The target is a DUF952 domain-containing protein from Algimonas: MPIDPTPTPSEPAFIYKIFSPADWATFQCDGLTHGSVLDQTDGFIHFSTIGQLQGTLDRHYATAAQIVLAEIDRTALNGSELCWESSRGGALFPHLYGSLPRSALRRHWILRPGSDGRYDVSAIG

The starting antibody Fv, numbered sequentially along its heavy (H:) and light (L:) chains, with target residues left unprefixed: VH: QVQLVESGGGVVQPGRSLRLSCAASGFTFSNYLMHWVRQAPGKGLEWVALIYYDGSKKYYSDSVKGRFTISRDNSKNTLYLQLKSLRPDDTAVYYCVGVQVTFVGYSTYHWGQGTLVTVSS VL: DIQMTQSPSSLSASIGDRVTITCRASRHIMDDVNWYQHKPGRAPKLLIYEADSLEAGVPSRFSGSGSGTDFTFTISSLQPEDFATYYCQQDYGPNWAFGGGTKVDIK

Every structure and binding effect here is computed, and none is measured.

The first round puts proline in place of L:Asp91, which lies against Arg88 and hydrogen-bonds to the backbone of Arg88 and Gly89. With this substitution, the binder is predicted to bind far less avidly than the starting design, which remains the incumbent. The variant has no reliable pose. Proline lacks both the carboxylate and the backbone NH, so it probably cannot maintain that pairing.

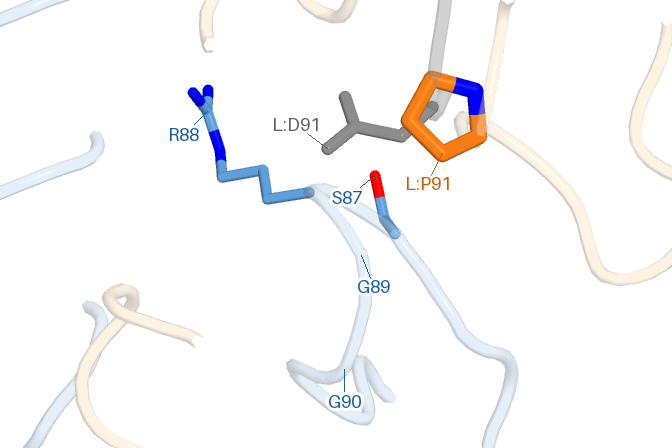
Proline in place of L:Asp91 beside Ser87 to Gly90, with the old side chain gray, the new one orange and target residues blue. In every panel, a dashed line is a polar contact in that particular model; a bond that most other predictions lack is treated as absent in the text.

Round two puts arginine in place of H:Lys57, alanine in place of H:Val99 and asparagine in place of L:Ser53. The lysine grazes Cys83 and Trp84, the valine rests on Gly90, and the serine brushes Arg59. After these substitutions, the binder is predicted to hold on more tightly, and all three carry forward. The new residues make only faint contact, while H:Tyr53 gains packing on Thr8 and H:Tyr109 bonds to the Gly89 backbone. Alanine may leave more room for the target's Gly89–Gly90 loop, but no substitution can be credited alone.

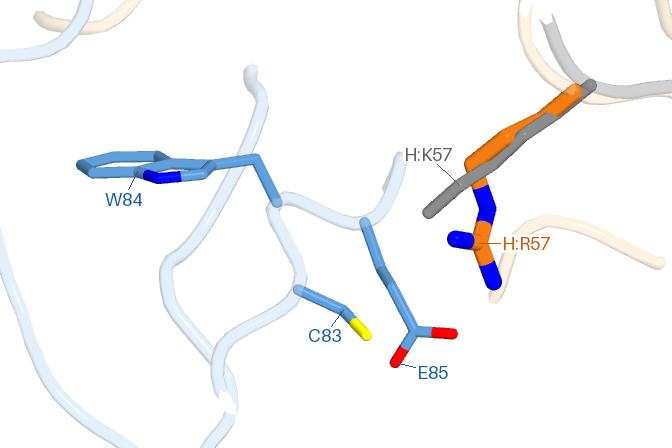
Arginine in place of H:Lys57, with Cys83, Trp84 and Glu85.

Round three tries isoleucine in place of H:Tyr59, which only skims Glu85. Predicted affinity stands about level with that of the incumbent, which is kept. Isoleucine makes no lasting contact, H:Arg57 settles against Glu85, and L:Asp31 leaves His60. The tyrosine seems to contribute little at this stage.

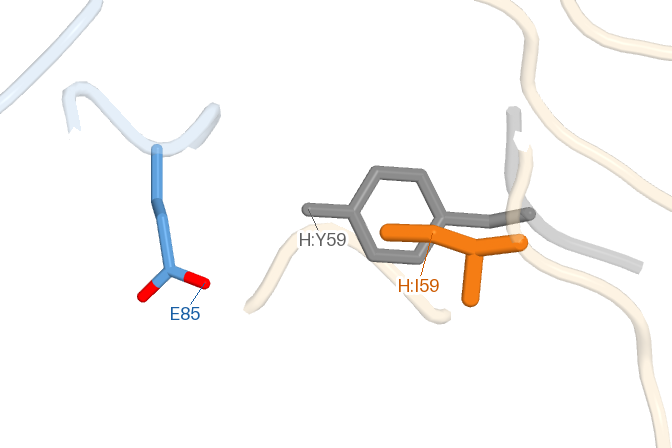
Isoleucine in place of H:Tyr59, with Glu85.

Round four combines asparagine in place of H:Val104, which sits on Gly51, with serine in place of L:Asp91, now bonded along Ser87 to Gly89. The computed verdict is detrimental, and neither is kept. No dependable pose emerges. Serine's shorter, uncharged side chain may serve poorly beside Arg88, consistent with the proline result, though losing valine's nonpolar contact could also matter.

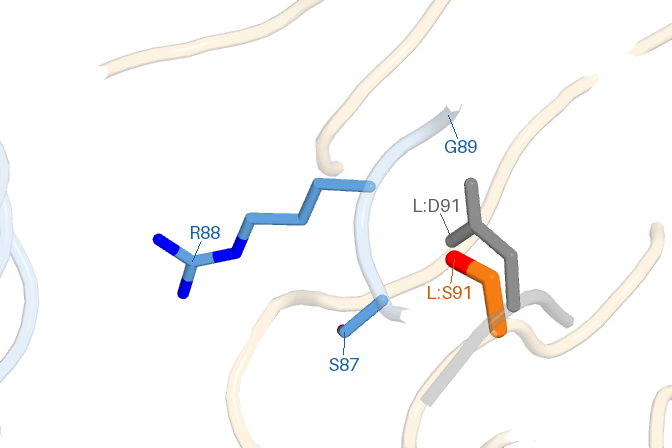
Serine in place of L:Asp91, with Ser87, Arg88 and Gly89.

Round five puts isoleucine in place of H:Asn31, arginine in place of L:Glu50 and phenylalanine in place of L:Tyr92. The asparagine hydrogen-bonds to Thr6 and Thr8, the glutamate forms a salt bridge with Arg88, and the tyrosine hydrogen-bonds to Asp42. Once this variant is considered, binding is expected to fall sharply, so the incumbent stays. The pose is uncertain. Placing a positive charge beside Arg59 and Arg88 is a plausible cause, but the other substitutions also remove hydrogen-bonding groups.

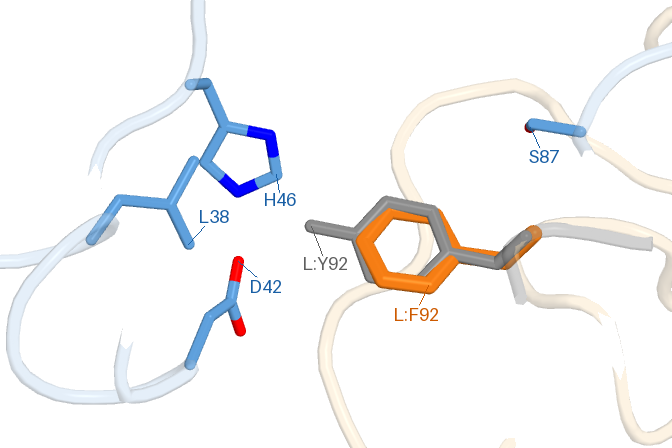
Phenylalanine in place of L:Tyr92, with Leu38, Asp42, His46 and Ser87.

Round six brings tyrosine in place of H:Phe103, which nestles among Pro9 to Pro12, Trp84 and Leu92, and leucine in place of L:Gly93, which grazes Ser86. With both, the binder is predicted to bind more avidly, and this becomes the incumbent. Tyrosine keeps the ring's packing, and its backbone bonds to Gln52 as well as Thr49. Leucine reaches Phe44, and neighbouring L:Pro94 meets Glu85. Added nonpolar contact could explain the gain, although neither substitution is tested separately.

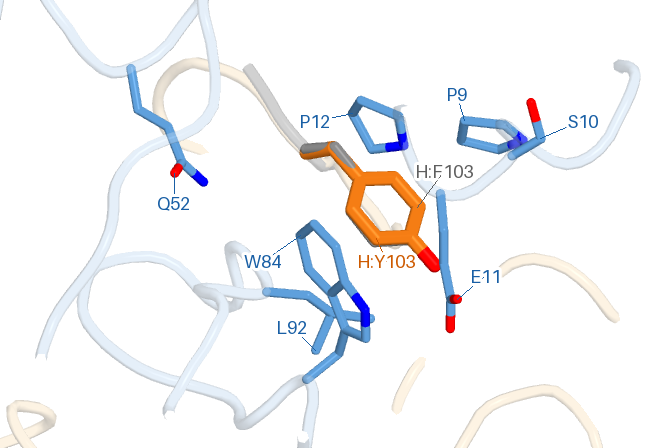
Tyrosine in place of H:Phe103, with Pro9 to Pro12, Gln52, Trp84 and Leu92.

Round seven puts threonine in place of H:Leu33, which lies on Gly90 and Leu92, and tyrosine in place of L:Glu50, the salt-bridge partner of Arg88. The binder is predicted to hold on more loosely than the incumbent, and the pair is dropped. Threonine makes no stable contact, and tyrosine lies against Arg59 and Arg88 without offering a countercharge. Hydrogen bonds from H:Asn31 to Thr6 and H:Ser107 to Gly89 also disappear. New contacts elsewhere apparently fail to compensate.

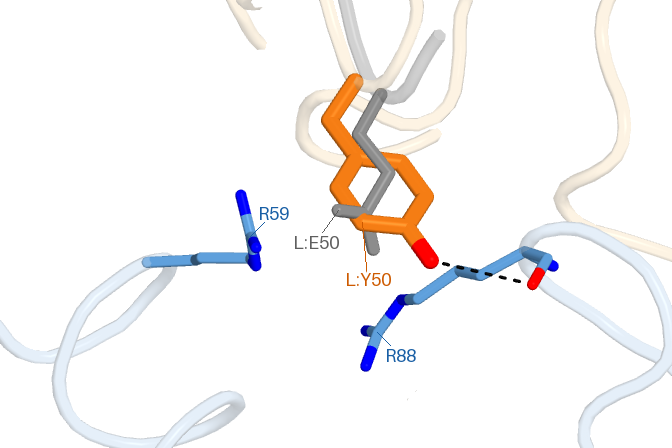
Tyrosine in place of L:Glu50, with Arg59 and Arg88.

Round eight tries asparagine in place of H:Gly105, which is in slight contact with Gly51 and Ala91. Predicted affinity stands above that of the incumbent, and the substitution carries forward. Asparagine only brushes Ala91. H:Tyr109 gains packing on Gly90, but hydrogen bonds to Gly89 and Ser87 are lost elsewhere, so the contacts do not explain the result. Replacing a flexible glycine may steady CDR-H3.

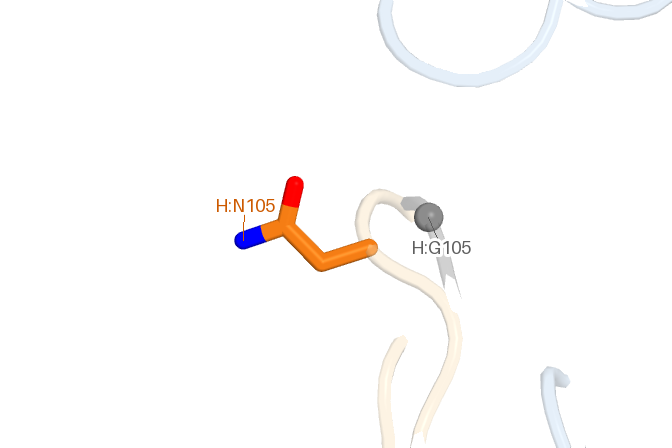
Asparagine in place of H:Gly105, with no target residue near enough to draw.

Round nine puts lysine in place of H:Arg57, which now rests on Cys83 and forms a salt bridge with Glu85, and asparagine in place of L:Asp32, which lies against Arg88. The computed verdict is detrimental, so the incumbent stands. Lysine makes only glancing contacts, asparagine trades Arg88 for a hydrogen bond to Ser87, and H:Tyr109 lets go of Gly90. Arginine's longer reach may suit Glu85 better, though the paired substitution leaves that unproven.

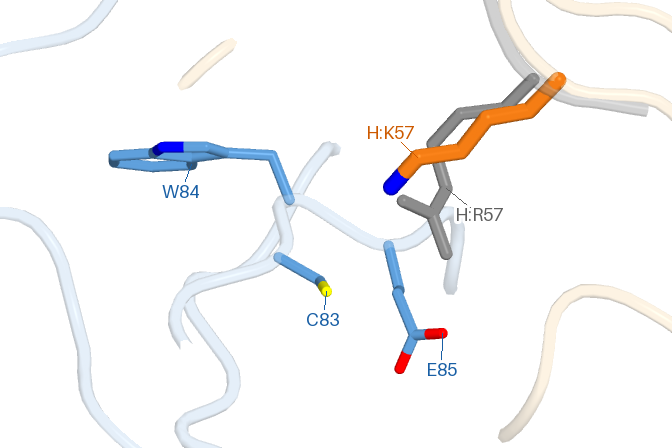
Lysine in place of H:Arg57, with Cys83, Trp84 and Glu85.

Round ten puts isoleucine in place of H:Leu50, which skims Ser86, and glutamate in place of H:Tyr52, which packs against Trp84 and Leu92 and bonds to the backbone of Trp84 and Ser86. Binding is expected to decrease greatly, and both are discarded. The variant cannot be placed with confidence. Glutamate is the likelier cause, since it removes a well-engaged ring and brings negative charge near Glu85.

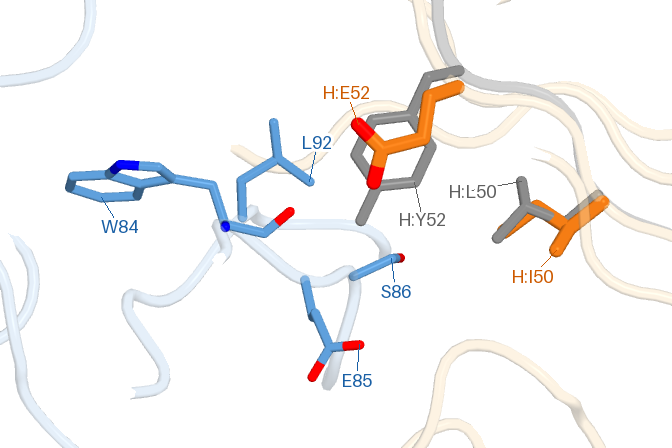
Glutamate in place of H:Tyr52 and isoleucine in place of H:Leu50, laid onto the earlier design's pose, with Trp84, Glu85, Ser86 and Leu92.

Round eleven puts tryptophan in place of H:Tyr109, aspartate in place of L:Glu50 and asparagine in place of L:Pro94. The tyrosine covers Gly89 and Gly90 and bonds to the Gly90 backbone, the glutamate pairs with Arg88, and the proline touches Glu85. With these, the binder is expected to bind much as before, and the incumbent is retained. Tryptophan keeps only Gly89, and the shorter aspartate touches Arg88 without a salt bridge. Asparagine adds hydrogen bonds to the Ser86 backbone, which may offset those losses.

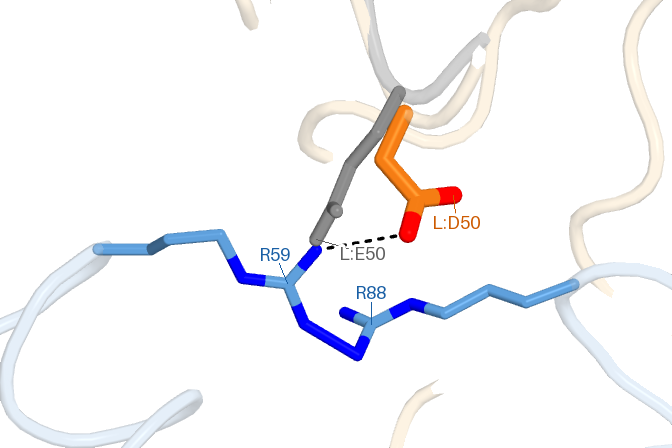
Aspartate in place of L:Glu50, with Arg59 and Arg88.

Round twelve puts isoleucine in place of H:Ala99 and histidine in place of H:Tyr106, which graze Gly90 and Gly89 respectively, together with aspartate in place of L:Glu50, the partner of Arg88. The modelled grip is looser than the incumbent's, and none is adopted. Isoleucine presses on Gly90 and histidine on Gly89, while aspartate again misses the salt bridge. That loss or crowding at the glycines could be responsible.

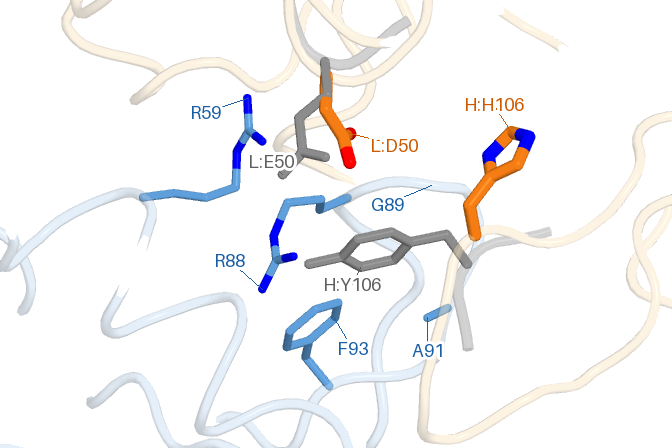
Aspartate in place of L:Glu50 and histidine in place of H:Tyr106, with Arg59, Arg88, Gly89, Ala91 and Phe93.

Round thirteen puts glycine in place of L:Asp31, asparagine in place of L:Asp32 and asparagine in place of L:Pro94. L:Asp31 forms a salt bridge with Arg59 and touches His60, L:Asp32 lies on Arg88, and the proline meets Glu85. Predicted affinity stands roughly level with that of the incumbent, which stays. Glycine gives up the salt bridge, while L:Asn32 bonds to Ser87 and still touches Arg88, and L:Asn94 again bonds to Ser86. The new hydrogen bonds may balance the lost charges.

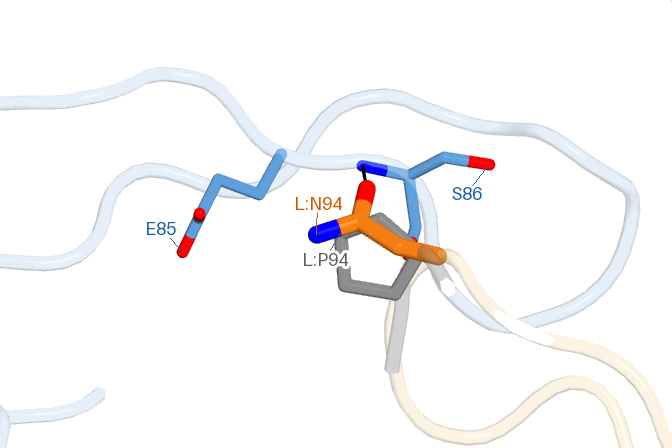
Asparagine in place of L:Pro94, with Glu85 and Ser86.

Round fourteen isolates isoleucine in place of H:Ala99, which has only marginal contact with Gly90. The computed verdict is detrimental, and alanine stays. Isoleucine packs against Gly90, but H:Tyr109 loses its own packing there and H:Tyr52 loses its packing on Trp84. Extra bulk probably displaces more useful neighbours, which fits rounds two and twelve.

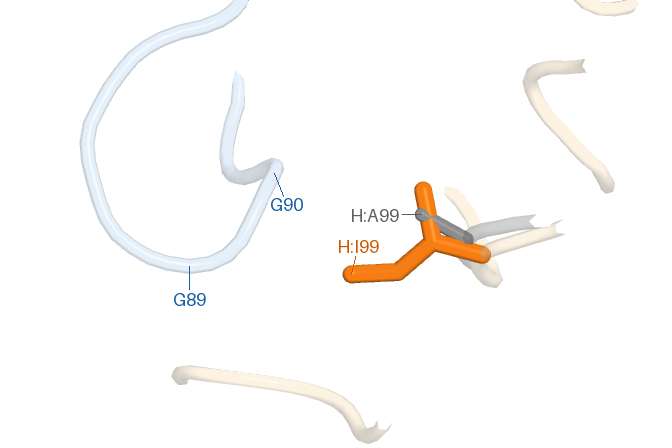
Isoleucine in place of H:Ala99, with Gly89 and Gly90.

Round fifteen isolates tryptophan in place of H:Tyr109, which covers Gly89 and Gly90 and bonds to the latter's backbone. Binding is expected to decrease relative to the incumbent, so tyrosine is kept. Tryptophan covers both glycines but lacks the hydrogen bond. The hydroxyl appears to matter more than ring size, and the accompanying substitutions in round eleven may have masked its loss.

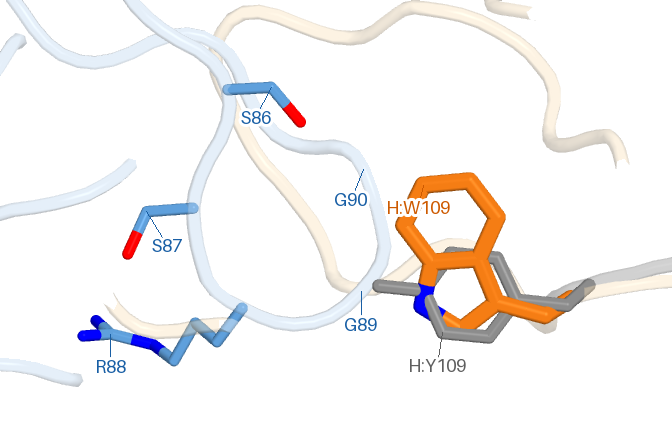
Tryptophan in place of H:Tyr109, with Ser86 to Gly90.

Round sixteen puts glutamate in place of H:Leu33, arginine in place of H:Ala99 and isoleucine in place of H:Val104. The leucine now lightly touches Ser86, Gly90 and Leu92, the alanine grazes Gly90, and the valine sits on Gly51. With these, the binder is predicted to bind far less avidly, and the incumbent stands. No trustworthy pose results. Charged side chains probably fit badly in the close space by Gly90, though the three effects cannot be separated.

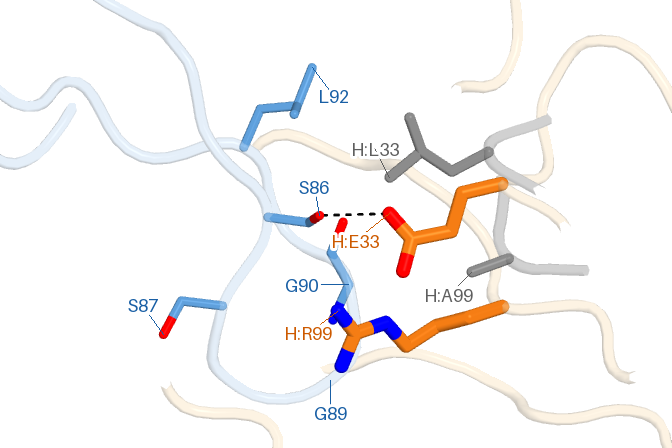
Arginine in place of H:Ala99 and glutamate in place of H:Leu33, with Ser86, Ser87, Gly89, Gly90 and Leu92.

The best design overall comes from round eight and carries H:Arg57, H:Ala99, H:Tyr103, H:Asn105, L:Asn53 and L:Leu93. It has a confidently modelled interface and is predicted to bind far better than the starting design: VH: QVQLVESGGGVVQPGRSLRLSCAASGFTFSNYLMHWVRQAPGKGLEWVALIYYDGSRKYYSDSVKGRFTISRDNSKNTLYLQLKSLRPDDTAVYYCVGAQVTYVNYSTYHWGQGTLVTVSS VL: DIQMTQSPSSLSASIGDRVTITCRASRHIMDDVNWYQHKPGRAPKLLIYEADNLEAGVPSRFSGSGSGTDFTFTISSLQPEDFATYYCQQDYLPNWAFGGGTKVDIK

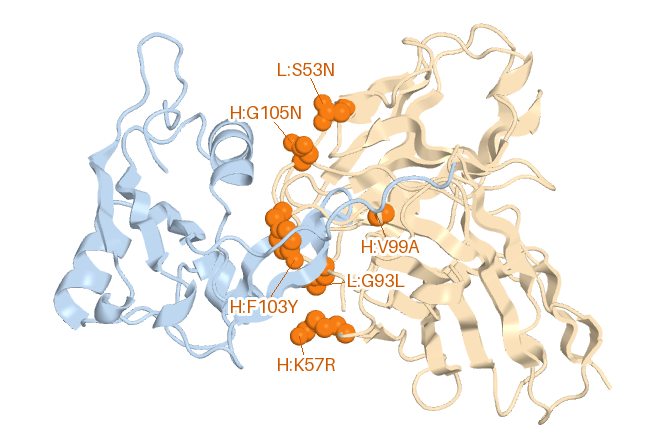
The final complex, with the target pale blue, the binder pale orange and side chains that differ from the start as orange spheres.

The predictions favor a binder that follows the target from Trp84 to Leu92, with many hydrogen bonds to its backbone. L:Asp91 serves Arg88 and Gly89, H:Tyr109 offers a hydroxyl to Gly90, and H:Tyr52 supplies both a ring and a hydroxyl around Trp84 and Ser86. Beside Gly90, H:99 does best small. Asparagine is favored over glycine at H:105, for reasons that remain unclear.

On evidence from combined substitutions, the predictions also favor an aromatic ring at H:103 between Pro9 to Pro12 and Trp84, leucine at L:93 against Phe44, and nonpolar residues at H:33 and H:104. Charges should complement the target, with glutamate at L:50 reaching Arg88 and arginine at H:57 reaching Glu85. The favored design retains hydrogen bonds from H:Asn31 to Thr6 and from L:Tyr92 to Asp42, while H:59, L:31 and L:94 seem more tolerant of change.

The predictions argue against proline at L:91, added bulk at H:99 and tryptophan at H:109. Less directly, they warn against positive charge facing Arg59 and Arg88, and against charged side chains beside Gly90 and Leu92.